# Side-chain edits in a minibinder against UPF0260 protein Mar181_1525

The starting design was an 88-residue minibinder that met its target, UPF0260 protein Mar181_1525, mainly through its strands and C-terminal tail. Every structure and binding outcome here came from computation, and none from experiment.

Target sequence: MIAKRYEPFWKTVPLEQMSSDQWESICDGCGKCCLQKLQDEDTEEVFYTNLSCQQLNLTSCQCNVYETRQTKVASCITLTPDQIDEFHWLPDTCSYRVLNETKELPSWHPLVVGSHKEMLRQGLTVQHYAVNEQSVEEEDWDTHIIKWVHGMPEPYDVS

Starting binder: GEYRLRVINVEGELLITFSGGNALVGRRRFPPDLPIEIEGEEEEFFIQTIELSEEEFLELLRRVDPEAARRYFERRARRKPLKVRRVR

The two are predicted to dock like this:
């Protein structure tokens, strides 16, 4: 006898129709959106750094002020279903972006594997490499510019 | 300190990352002969950050990834500062 299976909600519910709880659960908690970004003054090119927002707790990879983050951190970005056309600017491992583009969650996603353990094992959270922004003087932030290689950071080589 | 080793334990699997100055070397299995005291138990999860001097950092990095240590010196010697602004 074969047991009947339900399809997971992320395969059957369009992003723009998800409940708030469903939408919030798509976030994998990687922390990449909390990394500071720098823009080249001449070329306008945008770079990620490994410097994290001071409100990101690097032990838990959770925001200390999540419920009020837009008030406490003026530059904080809150993703909504209305912004689907802008998801290509997100890191290419972001589960909102991956789900939107492929209709699947990554195999390591907490909803798929039941915990954040696989993300930690694969180094997919910023906990592995992020440094609190307050520990580095702004004049030195350019030494913290990274590039992404298969979802992992490497130092950016300018020369 | 500007130089740090981060150790992450995931159910007994130890992973390390080096971050300091213009060096970032991620996700290596913890070498058993590395002279670093690891706190904590063989629990589900912990993160430990160990602050290092530049000399200690480079000594450990050479043992773990000698090519990364060589690239650190090359990058430092060739670095040209960018004119950048913070994105709001």
């Amino acid at each position: 006898m074969i047991a009947k299976r339900y399809e997971p909600f992320w395969k059957t519910v369009p992003l723009e129709q998800m409940s708030s709880d469903q939408w919030e659960s798509i976030c994998d908690g990687c922390g990449k959106c909390c990394l500071q970004k720098l823009q080249d003054e001449d070329t306008e090119e945008v770079f990620y750094t490994n410097l994290s927002c001071q409100q990101l707790n690097l032990t838990s990879c959770q925001c200390n002020v999540y419920e009020t983050r837009q008030t406490k951190v003026a530059s904080c970005i809150t993703l909504t279903p209305d912004q689907i056309d802008e998801f290509h600017w997100l890191p290419d491992t972001c589960s909102y972006r991956v789900l939107n583009e492929t209709k699947e969650l990554p195999s390591w996603h907490p909803l798929v594997v039941g915990s954040h353990k696989e993300m930690l094992r694969q180094g997919l959270t910023v906990q592995h490499y992020a440094v609190n922004e307050q520990s580095v003087e702004e004049e030195d932030w350019d030494t913290h510019i990274i590039k992404w290689v298969h979802g992992m950071p490497e130092p950016y080589d300018v020369s | 300190g500007e130089y740090r080793l981060r150790v992450i334990n995931v159910e007994g699997e130890l992973l390390i990352t080096f971050s300091g100055g213009n060096a970032l070397v991620g996700r290596r299995r913890f070498p058993p002969d590395l002279p670093i005291e690891i706190e904590g138990e063989e629990e589900e999860f912990f993160i430990q950050t160990i602050e290092l001097s530049e000399e200690e950092f480079l000594e450990l990095l050479r043992r773990v990834d000698p090519e990364a240590a060589r690239r650190y010196f090359e990058r430092r010697a060739r670095r040209k500062p960018l004119k950048v602004r913070r994105v709001r």

The binder's first four strands lay against the target's K117 to V131 stretch, with acidic side chains facing target K117 and R121. Its fifth strand and adjoining residues paired with the target backbone between K37 and E41, while binder R79 and R86 reached acidic target residues nearby. Each trial edited the incumbent, meaning the best binder so far.

## 1. I8P and E13R

With I8P and E13R, the design ranked far worse than the start. Binder I8 had rested against target Q127 and H128, and E13 had formed a salt bridge with target R121. The variant could not be placed reliably. Proline may have disrupted the first strand, or arginine may have repelled R121, but the effects were not separated.

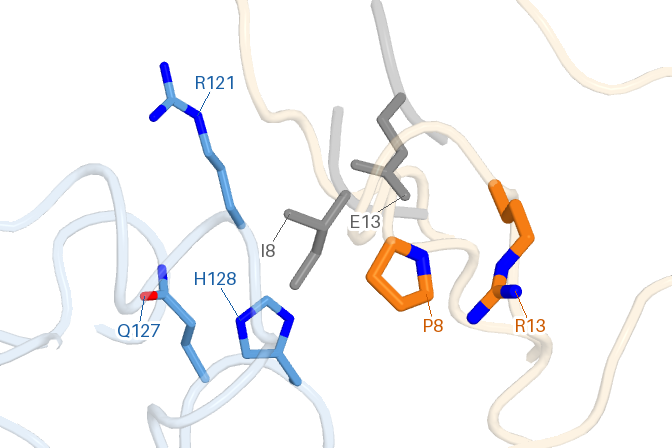
I8P and E13R, with old side chains in gray, new ones in orange, and target R121, Q127 and H128 in blue. Throughout, dashed lines are the polar contacts of just the one model drawn; the text follows the consensus of the predictions, so the two can differ.

## 2. F45Y and R78K

F45Y with R78K left predicted affinity about the same. Tyrosine kept the ring contact with target L120. Binder R78 had hydrogen-bonded through its backbone to target S159, whereas K78 only grazed target V158. The start remained the incumbent.

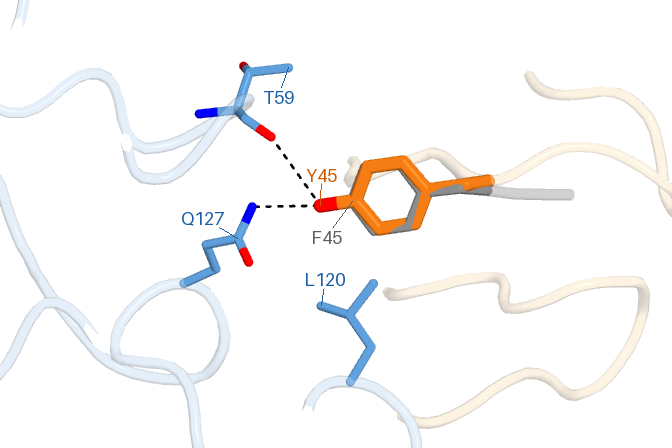
F45Y beside target T59, L120 and Q127.

## 3. R78S

R78S alone scored level with the incumbent and was not kept. This second-helix position lost its bond to target S159 and found no lasting replacement. That suggested the bond mattered little, although a new salt bridge from binder E44 to target K117 could have masked a cost.

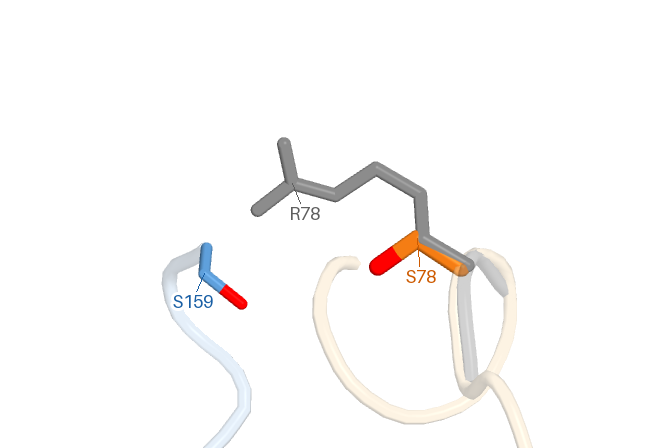
R78S with target S159.

## 4. I47S and K80F

Together, I47S and K80F were predicted to impair binding, and both were dropped. In the loop, K80 had merely brushed target V158, while F80 nestled among target F47, D142, I145, Y156 and V158. On the fourth strand, however, serine gave up most of binder I47's contact with target T59 and Q127, and binder R79 and L82 also lost contacts. Either the smaller strand residue or the rearranged loop could have been responsible.

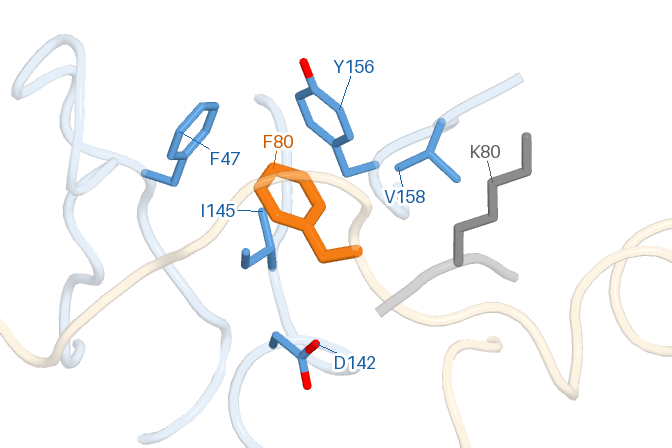
K80F among target F47, D142, I145, Y156 and V158, with the old binder overlaid on the new pose.

## 5. N22F

N22F scored above the start and became the incumbent. The contacts did not explain why: asparagine had skimmed target T143 and P155 from its loop, and phenylalanine only skimmed P155. Binder E13 and L15 even lost their contacts with target R121.

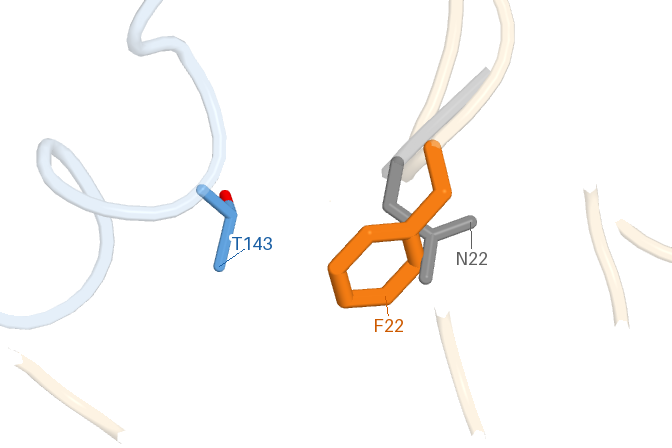
N22F near target T143.

## 6. F22G and G26I

The loop edits F22G and G26I made no appreciable difference to the ranking. G22 lay loosely by target T143 and P155, while I26 reached target M152 and P153, where glycine had made no stable contact. That hydrophobic packing may have offset the removal of phenylalanine. The incumbent stood.

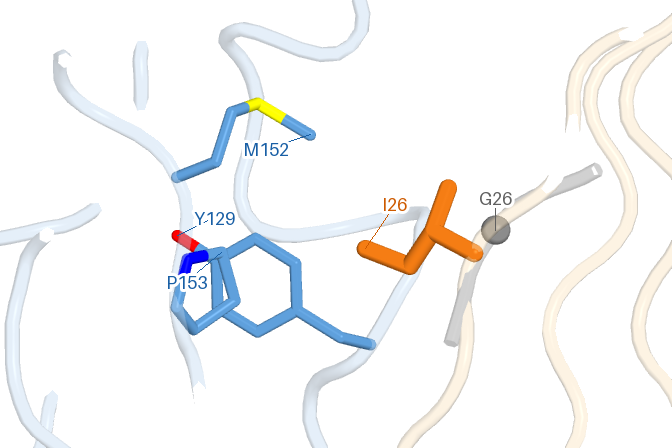
G26I with target Y129, M152 and P153.

## 7. E11D and G21P

Predicted affinity was higher with E11D and G21P, and both were carried forward. The shorter D11 preserved the salt bridges to target K117 and R121. P21, like glycine, hardly met the target, but neighbouring binder F22 gained a backbone hydrogen bond with target T143. Proline may have steadied that loop, though neither edit was tested alone.

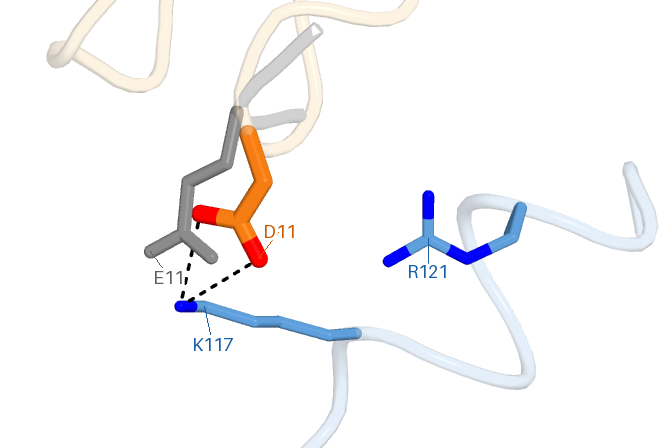
E11D with target K117 and R121.

## 8. E13Y and F45V

A variant carrying E13Y and F45V ranked alongside the incumbent and was set aside. Y13 leaned on target R121, which glutamate had by then only grazed. V45 touched target K117 in place of phenylalanine's contact with L120. Both strand positions appeared to accept quite different side chains.

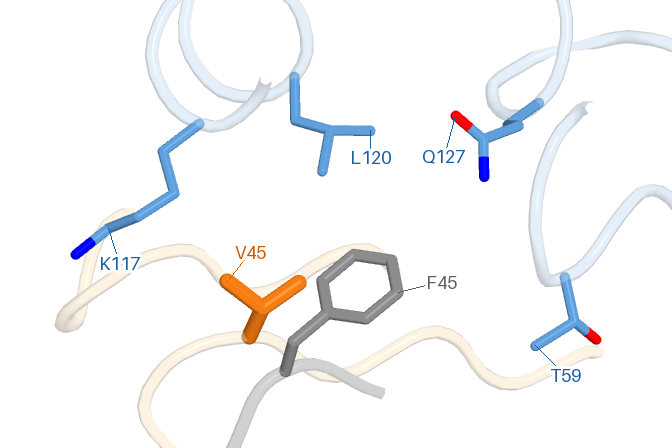
F45V with target T59, K117, L120 and Q127.

## 9. S19I and R27P

S19I plus R27P was predicted to boost binding, giving a new incumbent. On the second strand, isoleucine turned serine's faint contact with target Y129 into firmer packing. P27 gave up arginine's hydrogen bonds to the backbone of target R121 and Q122 and sat against G123, H128 and M152. Better nonpolar contact or a stiffer loop could account for the gain, which belonged to the pair.

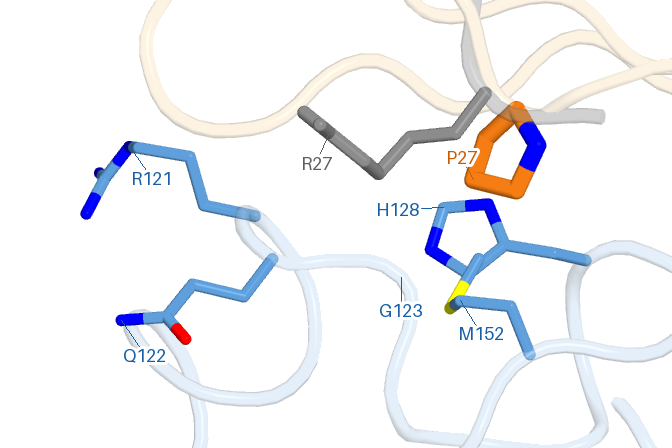
R27P with target R121, Q122, G123, H128 and M152.

## 10. I8A and R86F

Predicted binding held steady with I8A and R86F, so neither was adopted. A8 still reached target L120 but no longer Q127 or H128. F86 exchanged salt bridges to target E133 and E138 for packing against Q36, L38 and E133, and stayed on W141. The changes may have cancelled, or each may have been minor.

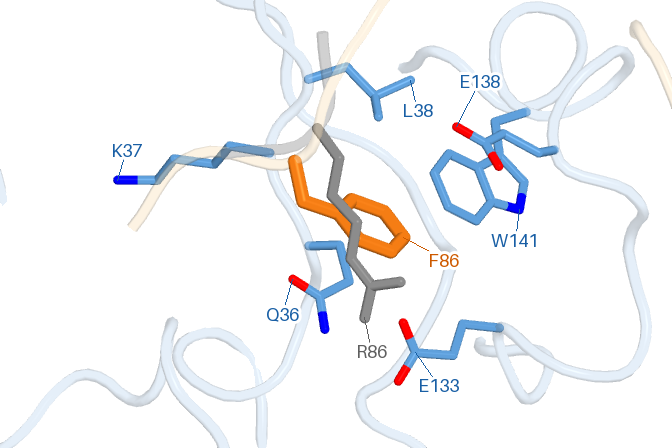
R86F among target Q36, K37, L38, E133, E138 and W141.

## 11. R4F and K80Q

R4F and K80Q scored about even with the incumbent, which stayed. F4 retained contact with target V131 but could not make arginine's hydrogen bond to S135. Q80 lost lysine's hold on target V158 and S159 and only brushed D142. These polar contacts seemed dispensable in this combination.

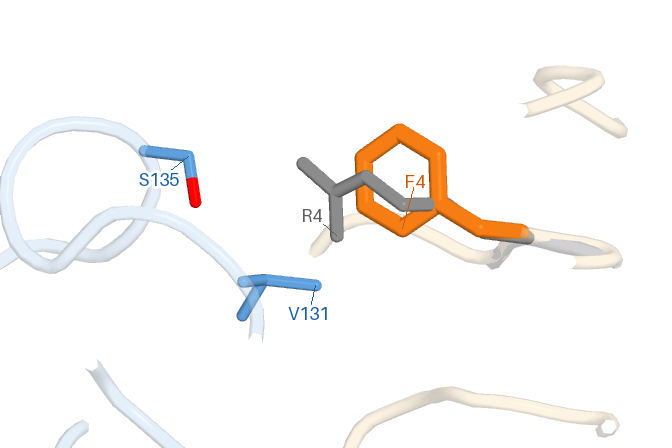
R4F beside target V131 and S135.

## 12. K83Y

K83Y left the ranking essentially unchanged and was not retained. Tyrosine made the same backbone hydrogen bond and packing with target E41 as lysine had. The interaction probably depended more on the main chain than on the side chain.

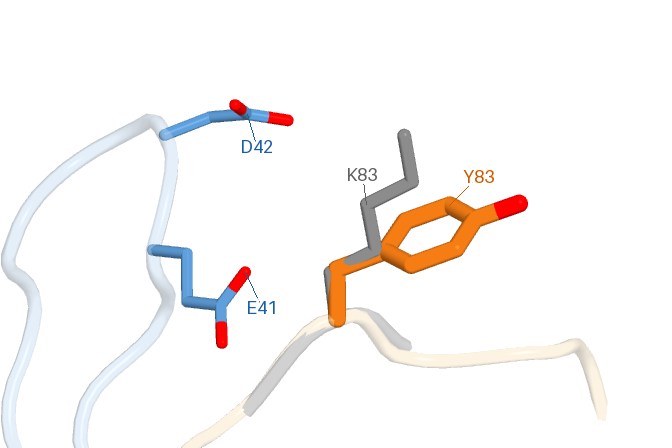
K83Y beside target E41 and D42.

## 13. P21E and R79Y

With P21E and R79Y, predicted affinity was similar to the incumbent's, and both were discarded. E21 stayed at the edge of the interface, though binder F22 lost its backbone bond to target T143. Y79 replaced salt bridges to target D140 and D142 with a hydrogen bond and packing at D142, perhaps an adequate substitute.

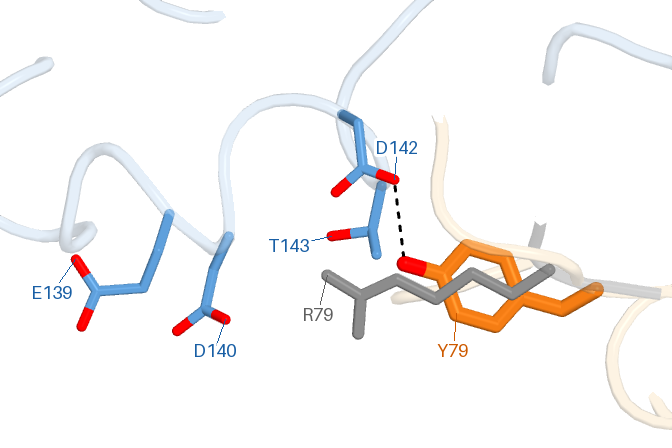
R79Y with target E139, D140, D142 and T143.

## 14. I8W and P27R

The combination of I8W and P27R scored far below the incumbent and was rejected. Binder I8 had fitted against target L120, Q127 and H128, and P27 against G123, H128 and M152, but the variant had no dependable placement. Since earlier designs had accommodated R27, crowding by tryptophan was the likelier cause of so large a drop.

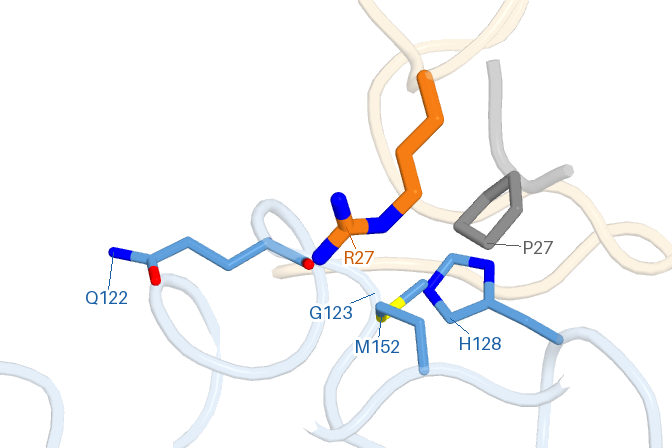
P27R with target Q122, G123, H128 and M152, the variant overlaid on the earlier design's pose.

## 15. I19H and V84L

I19H with V84L ranked on a par with the incumbent and did not replace it. Histidine kept the contact with target Y129 and added V131, which binder R4 lost. L84 stayed on target L38 while trading Q39 for D40 and D142. Preserved packing at both strand positions may explain the tolerance.

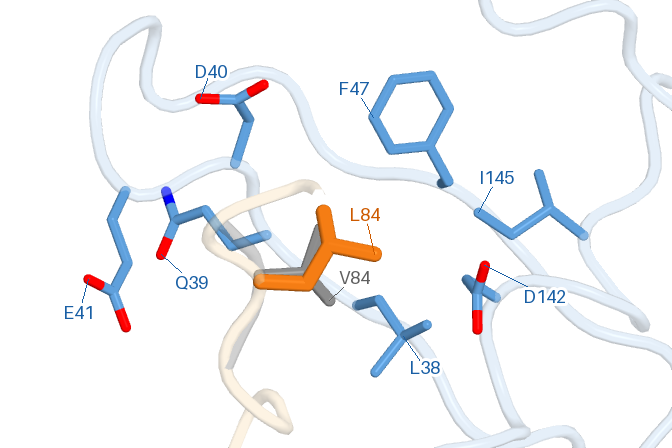
V84L among target L38, Q39, D40, E41, F47, D142 and I145.

## 16. L15A and F22W

L15A and F22W had little net effect on predicted binding and were left behind. Alanine lost most of leucine's packing against target R121 and H128. W22 met target T143 as phenylalanine had, backbone bond included, so the loop apparently had room for a larger ring.

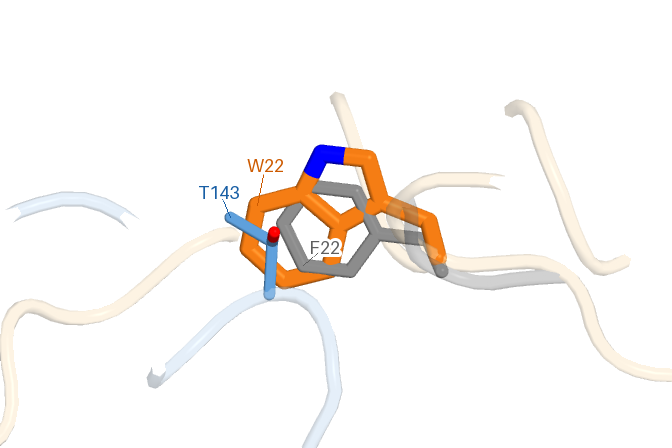
F22W beside target T143.

## 17. F22Y and F45Y

F22Y and F45Y scored much like the incumbent, which was retained. Y22 preserved the contacts with target T143. Y45 stayed on target L120 and added hydrogen bonds to Q127 and the T59 backbone. Such bonds may only have repaid the cost of taking a hydroxyl out of water.

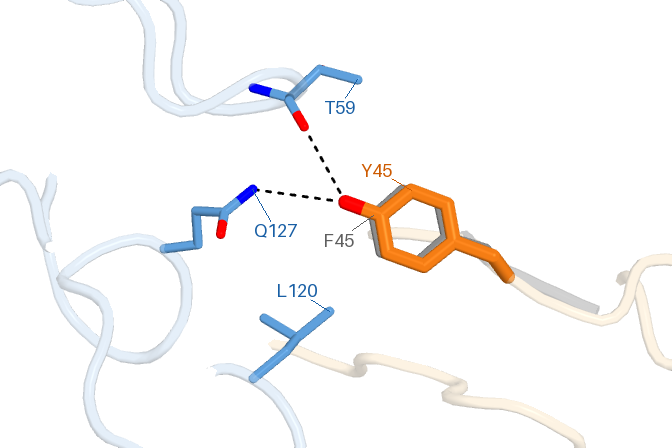
F45Y with target T59, L120 and Q127.

## The overall best and what this target wants

The best design came from trial 9. It carried E11D, S19I, G21P, N22F and R27P, ranked far better than the start, and had a confidently predicted interface.

Final binder: GEYRLRVINVDGELLITFIGPFALVGPRRFPPDLPIEIEGEEEEFFIQTIELSEEEFLELLRRVDPEAARRYFERRARRKPLKVRRVR

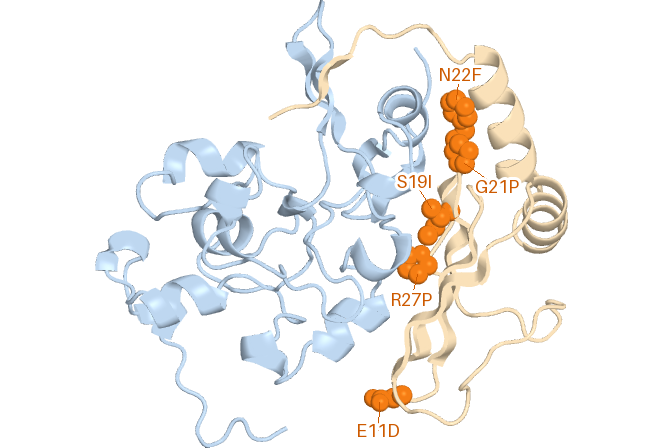
The final complex, with the target in pale blue, the binder in pale orange, and side chains that differ from the start as orange spheres.

The predictions favored a largely nonpolar binder face, with I8, I19, L24, F45 and I47 covering target L120 and Q127 to Y129, while binder R6 and T17 bonded to the target backbone. Around it, they favored an acid at binder position 11 facing target K117 and R121, and an aromatic ring at 22. Loop prolines at 21 and 27 appeared in improved designs, each with a partner edit. Binder residues 83 to 87 supplied backbone pairing with target K37 to E41 and tolerated the side-chain changes tried there.

The predictions argued most strongly against proline or tryptophan at binder position 8 and a positive charge at 13, and also against serine at 47 combined with phenylalanine at 80. All of these warnings rested on paired edits. Extra contacts alone often brought no predicted gain.